# Side-chain substitutions in a minibinder for methyltransferase-like protein 5

The target is methyltransferase-like protein 5 from Methanobacteriaceae.

Target sequence: MKKITRKKHLEMRIQSIPPHPKPKVELEQYSTPSVIASDLLWNALSLGDIENKDILDLGCGCGIFSIGSMLLGAKSATGIDIDNESLDLARRSADDMGLYNINYIEGDVLDLEDEFNADTIFQNPPFGSQKRADRGIDLGFVKKACDISPDVLYSFHMASTEEFLVNFYQNLSFNITHVFRYSFPIAKIYEFHTDESRNVDVIVIRATL

Starting minibinder: MEKLPKEETVEYSIGGRTMKIYYSLEDGVVTITVLEYIHNDEDDDEDDEEPFLEFLELKYRHLFSGYRVRIIR

Predicted structure:
Amino acid sequence: MKKITRKKHLEMRIQSIPPHPKPKVELEQYSTPSVIASDLLWNALSLGDIENKDILDLGCGCGIFSIGSMLLGAKSATGIDIDNESLDLARRSADDMGLYNINYIEGDVLDLEDEFNADTIFQNPPFGSQKRADRGIDLGFVKKACDISPDVLYSFHMASTEEFLVNFYQNLSFNITHVFRYSFPIAKIYEFHTDESRNVDVIVIRATL
Amino acid sequence: MEKLPKEETVEYSIGGRTMKIYYSLEDGVVTITVLEYIHNDEDDDEDDEEPFLEFLELKYRHLFSGYRVRIIR
Repeated sequence: MKKITRKKHLEMRIQSIPPHPKPKVELEQYSTPSVIASDLLWNALSLGDIENKDILDLGCGCGIFSIGSMLLGAKSATGIDIDNESLDLARRSADDMGLYNINYIEGDVLDLEDEFNADTIFQNPPFGSQKRADRGIDLGFVKKACDISPDVLYSFHMASTEEFLVNFYQNLSFNITHVFRYSFPIAKIYEFHTDESRNVDVIVIRATL
Repeated sequence: MEKLPKEETVEYSIGGRTMKIYYSLEDGVVTITVLEYIHNDEDDDEDDEEPFLEFLELKYRHLFSGYRVRIIR
């Protein structure tokens, strides 16, 4: 596998990772767009958080961040997701790309009993729409990451919750270093979508311990 | 797999590059013919084509599981 030297080459490679063919609404299964994932991964690489690092991807889905990290020279990657169908796709993609030292574990991130070690955590938890009772799942993921105590955490959140999150991270002794801002296009998987395109504003908080 | 035609012309745009291809299935092989490759004026073109071809290899290996992928330029 040739080393990736350009962000757009990373984007091309991760674009080949298939999305879940039948996304489950209750799990908010939609892939991070490759443009966004490649930008975030490229920034993480530039900040020294990927090369020769042990990566943990909480709520990994089809493996975009775990696979992308390995393509950029991570030492190892472990992905954890509750949906084994997504993990099977991630395993196939990793195999097709000739990646080893990458492992996928079926499990509920909020109920993990095993002890994990990681230099860098990526996590894209369910956002929870304003109509969902899932508010706080992303907070649970942040608490789990805190317990694991990585050197650095990259965590996706709805942009509208940023002010609350700053205090939440500080109370857990995280030091927020960067806030990356993206606009996610809403997939046509929601029952009420029309011809109108809709975007959700998200942030990714980079925080150190 | 799921109702994909046995042959088709398809266009991909990734990272500011566009590649137009034709694929066909025969005897356990998907043959991809590159019809057109358009790069924007500002980027290196030699480095961009090979990664794009690798994308096609991976994508069609997924789309037609069990087939060998062959790319003709």

Every structure and every effect on binding here comes from a prediction model, so they are presumably sensible guesses, but none is a measurement.

## Trial 1: E50H

E50H, in the binder's first helix, ranks about the same as the starting design. The binder cannot be placed reliably on the target with either the acidic glutamate or the mostly neutral histidine, so there are no contacts to compare. The starting design remains the parent.

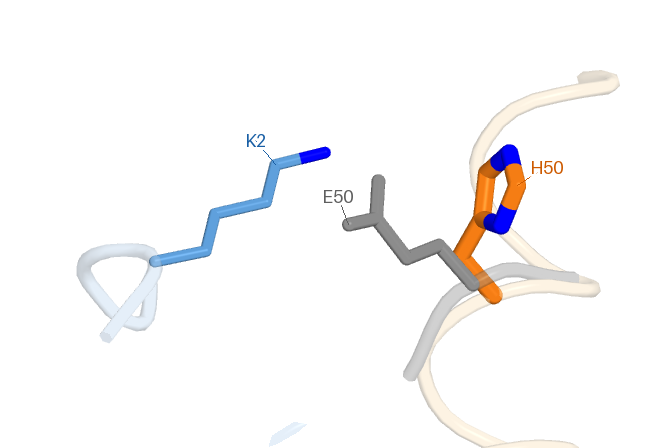
E50H near the target's Lys2, with the old side chain in gray, the new one in orange and the target in blue. Only one of the repeated predictions is pictured each time, with dashes for its possible hydrogen bonds; some don't hold up in repeat predictions, and the text doesn't count them.

## Trial 2: P51W

P51W, one step along the same helix, ranks far better and becomes the parent. The binder now takes up a defined position, with Trp51 resting against the target's Lys2, Lys3, Ile4, His9 and Arg13 and hydrogen bonding to His9.

A broad aromatic ring suits this mix of nonpolar side chain, histidine ring and long lysine and arginine stems, and it probably provides an anchor. Removing proline may also steady the helix.

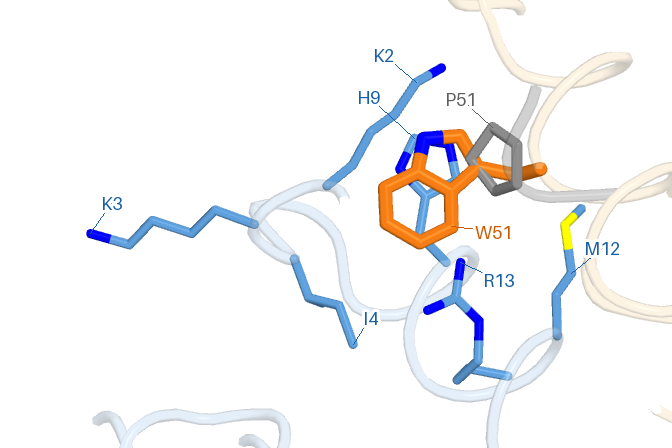
P51W among the target's Lys2, Lys3, Ile4, His9, Met12 and Arg13.

## Trial 3: D48A

With D48A, also in the first helix, the design is expected to be a far weaker binder, and the parent stays. Asp48 lies against the target's Lys8, forms a salt bridge with it and hydrogen bonds to the target's His9. Alanine can make neither bond and only grazes the target's Met12.

The binder's Asp45 picks up a hydrogen bond to His9, but its Ile14, Arg17 and Asp43 all lose contacts. The carboxylate at position 48 seems to help seat the surrounding interface.

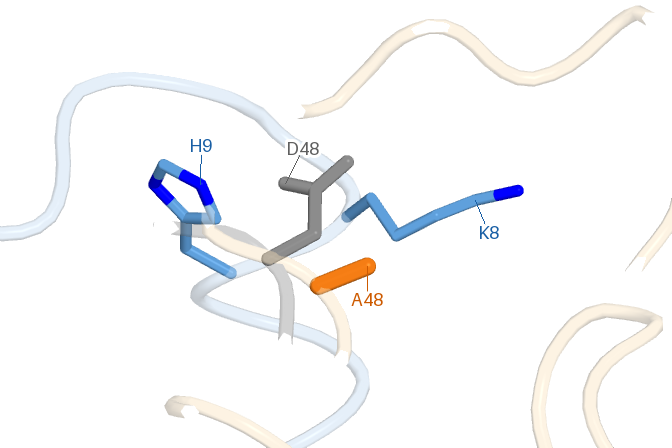
D48A beside the target's Lys8 and His9.

## Trial 4: F55Y + H62R

The helix substitutions F55Y + H62R underperform in silico by a wide margin and are dropped. Tyr55 meets the target's Gln15 and Ser16 just as Phe55 does. Arg62 keeps histidine's contact with the target's Pro18, but loses a backbone hydrogen bond to the target's Arg92 and brings its own positive charge up against that residue. The binder's Phe52 also leaves the target's Met12.

Repulsion between the arginines is a plausible cause, though a cost from the tyrosine hydroxyl cannot be excluded.

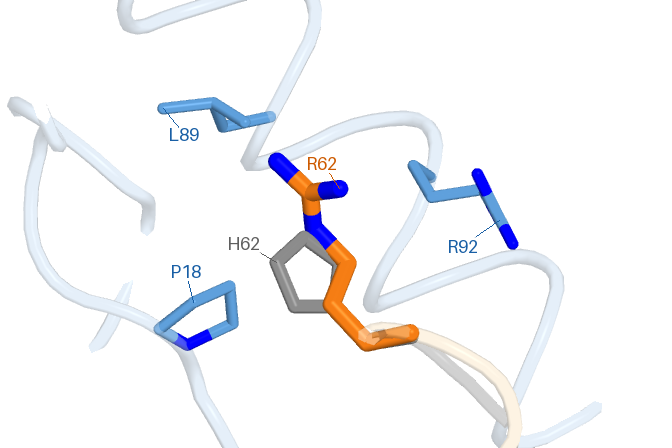
H62R with the target's Pro18, Leu89 and Arg92.

## Trial 5: D45Y + E54H

D45Y + E54H gives a poorer predicted binder, so neither is kept. In the parent, Asp45 reaches from a loop to form salt bridges with the target's Arg6 and Lys8, while Glu54 in the helix pairs with the target's Arg13. Tyr45 merely leans on Arg6, and His54 hardly reaches Arg13. The binder's Asp43 and Asp48 also give up contacts with Lys8.

Both substitutions remove negative charge facing a basic surface. That likely explains the drop, but their shares cannot be separated.

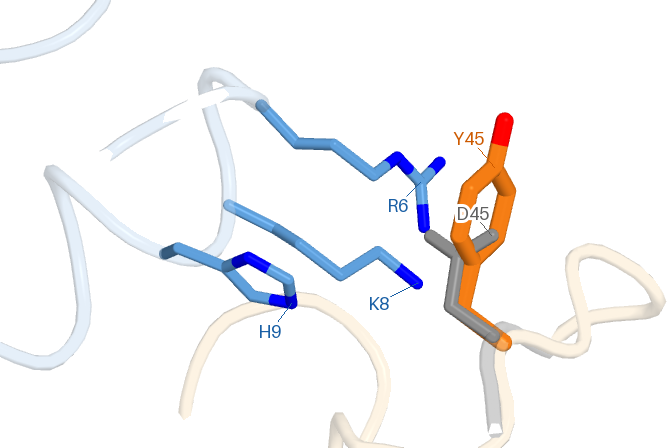
D45Y with the target's Arg6, Lys8 and His9.

## Trial 6: I14K

I14K, in the binder's first strand, ranks far worse and is discarded. Ile14 sits against Glu11, Met12 and Gln15 on a target helix. With lysine there, the binder no longer has a dependable placement.

Lysine might look like a partner for Glu11, but the site appears to need a branched, nonpolar side chain to cover Met12 and the carbon stems of its neighbors.

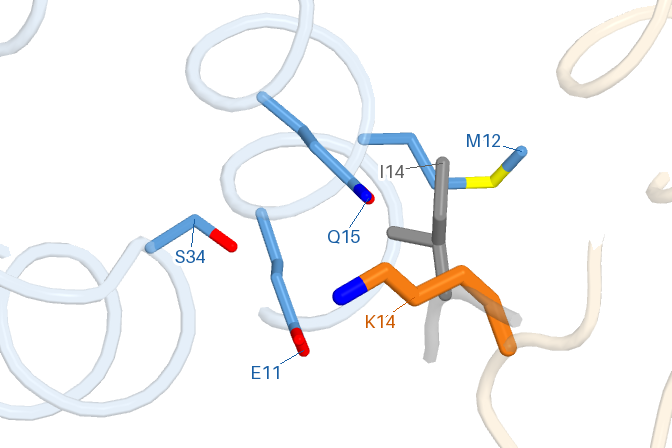
I14K with the target's Glu11, Met12, Gln15 and Ser34.

## Trial 7: D48W + R61K

The design carrying D48W + R61K is predicted to bind more weakly, leaving the parent unchanged. Trp48 settles on the target's Met12 in place of aspartate's bonds to Lys8 and His9. Farther along the binder's helix, Arg61 hydrogen bonds to the backbone of the target's Asp96, whereas Lys61 here simply rests against that residue.

Nearby contacts also shift: the binder's Trp51 gains Met12 as its Arg17 loses it. Given D48A, the missing aspartate is the likelier cause, and extra nonpolar bulk does not seem to compensate.

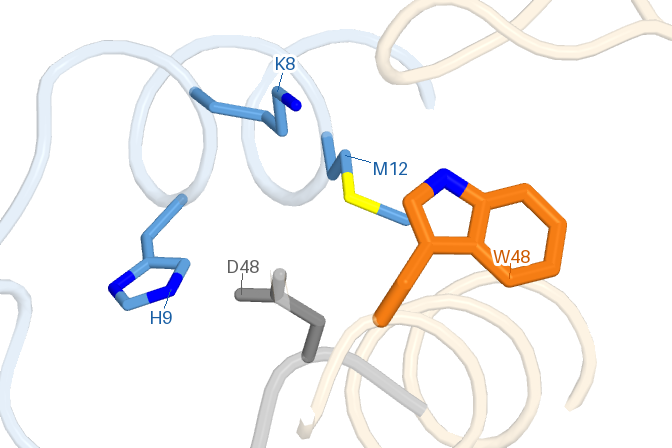
D48W beside the target's Lys8, His9 and Met12.

## Trial 8: R61K + S65P

R61K + S65P outperforms the parent in silico, and both are carried forward. Instead of arginine's hydrogen bond to the backbone of the target's Asp96, Lys61 lies against Asp96, forms a salt bridge with it and makes a backbone hydrogen bond to the target's Arg92. Binder position 65, in a loop, only brushes Arg92 as either serine or proline.

The new charge pair is the most visible explanation. Proline could also stiffen the loop, however, and neither substitution is tested alone.

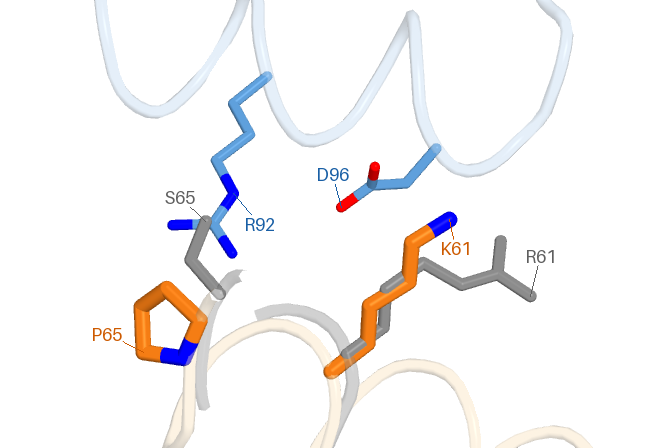
R61K + S65P near the target's Arg92 and Asp96.

## Trial 9: D45Y + K61N

D45Y + K61N ranks worse and is set aside. Tyr45 again exchanges salt bridges with the target's Arg6 and Lys8 for simple contact with Arg6. The shorter, neutral Asn61 scarcely meets the target's Asp96, losing both that salt bridge and the backbone hydrogen bond to Arg92. The binder's Met1 also parts from the target's Pro21.

Lost charge pairing probably matters, although either position could account for the result.

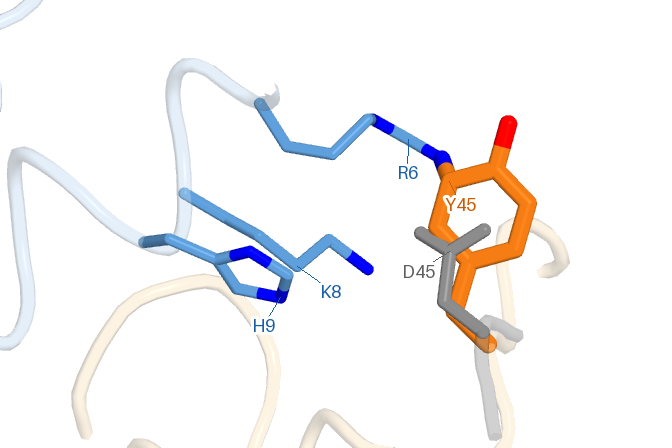
D45Y alongside the target's Arg6, Lys8 and His9.

## Trial 10: R17V + W51F

R17V + W51F is expected to be a stronger binder and takes over as the parent. In the binder's second strand, Arg17 touches the target's Met12 but holds a positive charge near the target's Lys8. Valine keeps the contact without the charge. Phe51 retains the target's Lys2, Ile4, His9 and Arg13, giving up Lys3 and the hydrogen bond to His9.

The binder's acids rearrange too. Asp47 gains a salt bridge to Lys2 as Glu54 loses its own, and Asp43 and Asp45 lose theirs to Lys8. Relief of repulsion, a better ring fit or both could explain the gain. Either way, tryptophan's hydrogen bond appears dispensable.

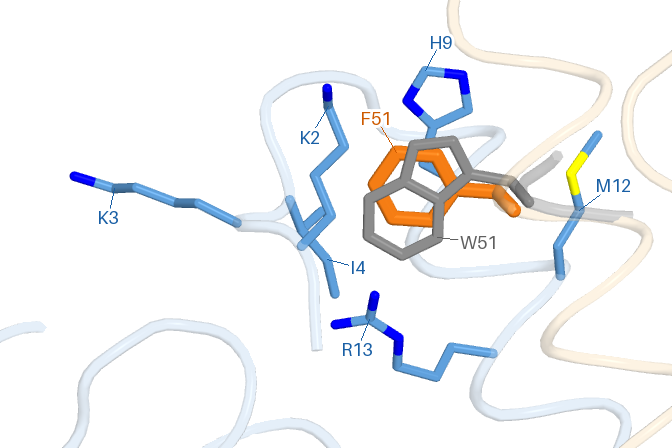
W51F among the target's Lys2, Lys3, Ile4, His9, Met12 and Arg13.

## Trial 11: I14Q

I14Q makes a far poorer predicted binder, so isoleucine stays. Gln14 still touches the target's Met12 but loses Glu11 and Gln15, and the binder's Asp48 no longer lies snugly against the target's Lys8.

Glutamine is uncharged, which suggests that lysine's problem at this position goes beyond charge. Both are flexible, polar replacements for a compact hydrophobic group.

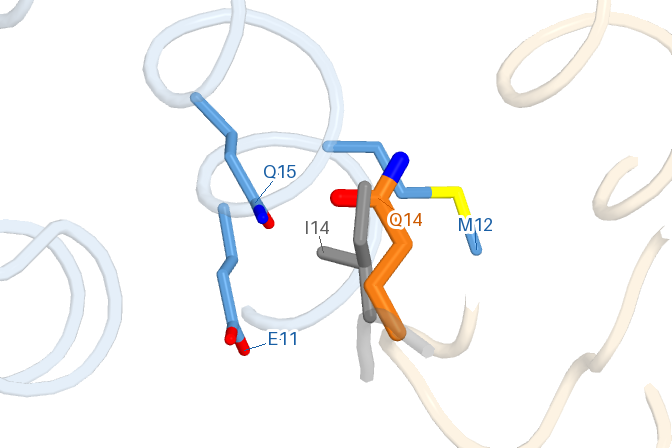
I14Q facing the target's Glu11, Met12 and Gln15.

## Trial 12: F51L

With F51L, the design is predicted to bind more weakly, and the parent is retained. Phenylalanine spans the target's Lys2, Ile4, His9 and Arg13, while leucine reaches only His9. The binder's Asp43 regains a salt bridge to the target's Lys8, without making up the difference.

Hydrophobicity alone seems insufficient here. A flat, wide ring probably bridges the target's N-terminal loop and adjoining helix in a way leucine cannot.

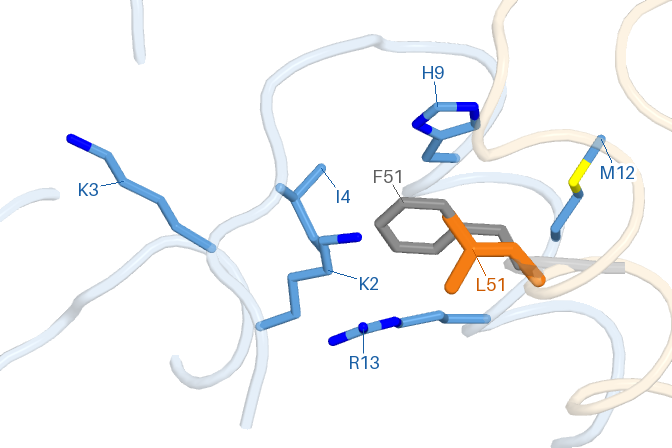
F51L among the target's Lys2, Lys3, Ile4, His9, Met12 and Arg13.

## Trial 13: D48S + L58Y

D48S + L58Y underperforms in silico and is not kept. Ser48 makes only glancing contact with the target's Lys8, His9 and Met12, with none of aspartate's bonds. In the same binder helix, Leu58 fits against the target's Ser16, Asp96 and Met97, and the larger tyrosine loses Ser16. The binder's Lys61 also sits less closely on Asp96, and its Asp43 loses a backbone hydrogen bond to Lys8.

The result agrees with the other replacements of Asp48, so it says little about Tyr58 by itself.

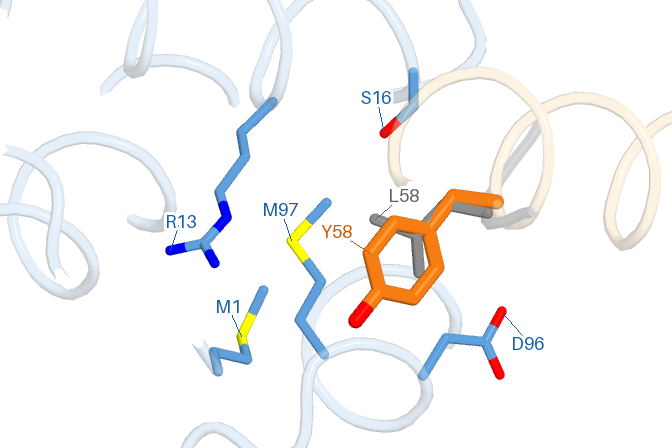
L58Y with the target's Met1, Arg13, Ser16, Asp96 and Met97.

## Trial 14: I14N + D48S

I14N + D48S ranks far worse, and the parent stands. Asn14 keeps isoleucine's contacts with the target's Glu11, Met12 and Gln15 and adds a hydrogen bond to Gln15. Ser48 hydrogen bonds to the target's Lys8 but lacks the salt bridge and the bond to His9.

Among other shifts, the binder's Lys61 loses its salt bridge to the target's Asp96. Lost charge pairs may contribute, but this trial alone cannot divide the cost between the substitutions.

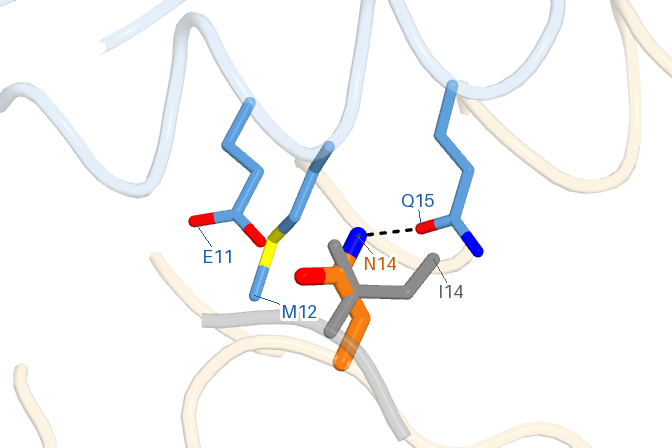
I14N facing the target's Glu11, Met12 and Gln15.

## Trial 15: I14N

I14N on its own is expected to be a far weaker binder and is dropped, so a large loss does not require D48S. Asn14 again meets the target's Glu11, Met12 and Gln15 and hydrogen bonds to Gln15. Elsewhere, the binder's Asp48 loosens against the target's Lys8, and its Lys61 separates from the target's Asp96.

The local contacts do not explain so large a drop. Taken with lysine and glutamine, it suggests that shielding a polar group from water here costs more than a hydrogen bond repays.

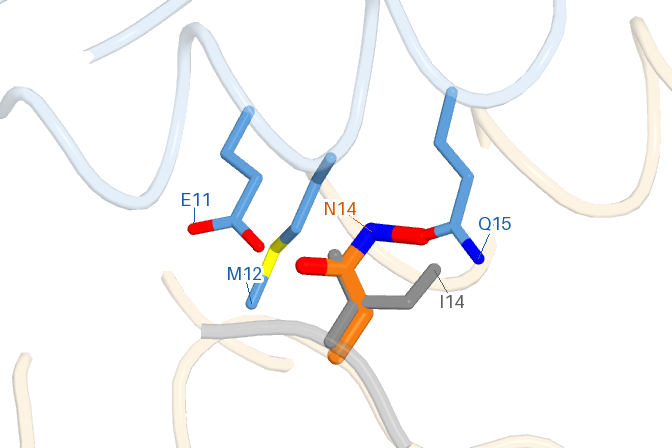
I14N with the target's Glu11, Met12 and Gln15.

## The final design: R17V + P51F + R61K + S65P

The best design is the one from trial 10. It ranks far better than the start and has a confidently predicted interface.

Final sequence: MEKLPKEETVEYSIGGVTMKIYYSLEDGVVTITVLEYIHNDEDDDEDDEEFFLEFLELKYKHLFPGYRVRIIR

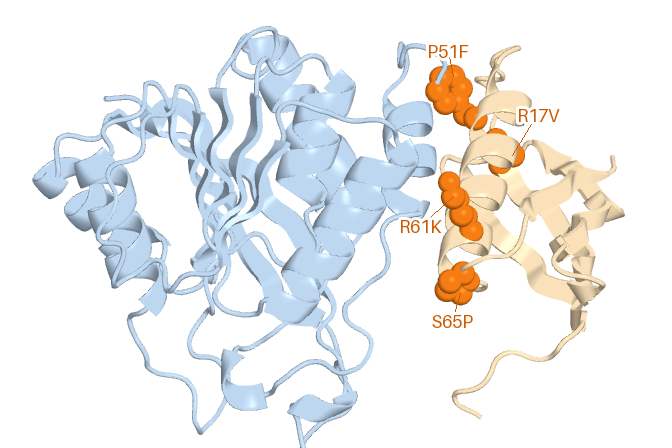
The whole final complex, with the target in pale blue, the binder in pale orange and the side chains that differ from the start as orange spheres.

## What this target wants from a binder

The predictions favor nonpolar anchors at binder positions 14 and 51: isoleucine against the target's Glu11, Met12 and Gln15, and an aromatic ring across its Lys2, Ile4, His9 and Arg13. The binder's Val17 and Phe52 also cover Met12, while its Phe55, Leu58 and His62 extend the interface over the target's Ser16, Met97 and Pro18. None of these supporting positions is tested alone.

Around the anchors, the predictions favor complementary charge. The binder's Asp48, bonded to the target's Lys8 and His9, has the clearest support. Acids at binder positions 43, 45, 47, 50 and 54 pair with the target's Arg6, Lys2 and Arg13, and lysine at 61 suits the target's Asp96.

The changes to avoid are polar residues at binder position 14, proline or leucine in place of the ring at 51, and loss of the aspartate at 48. Paired substitutions argue more tentatively against neutralizing positions 45, 54 and 61, and against placing positive charge beside the target's Lys8 or Arg92.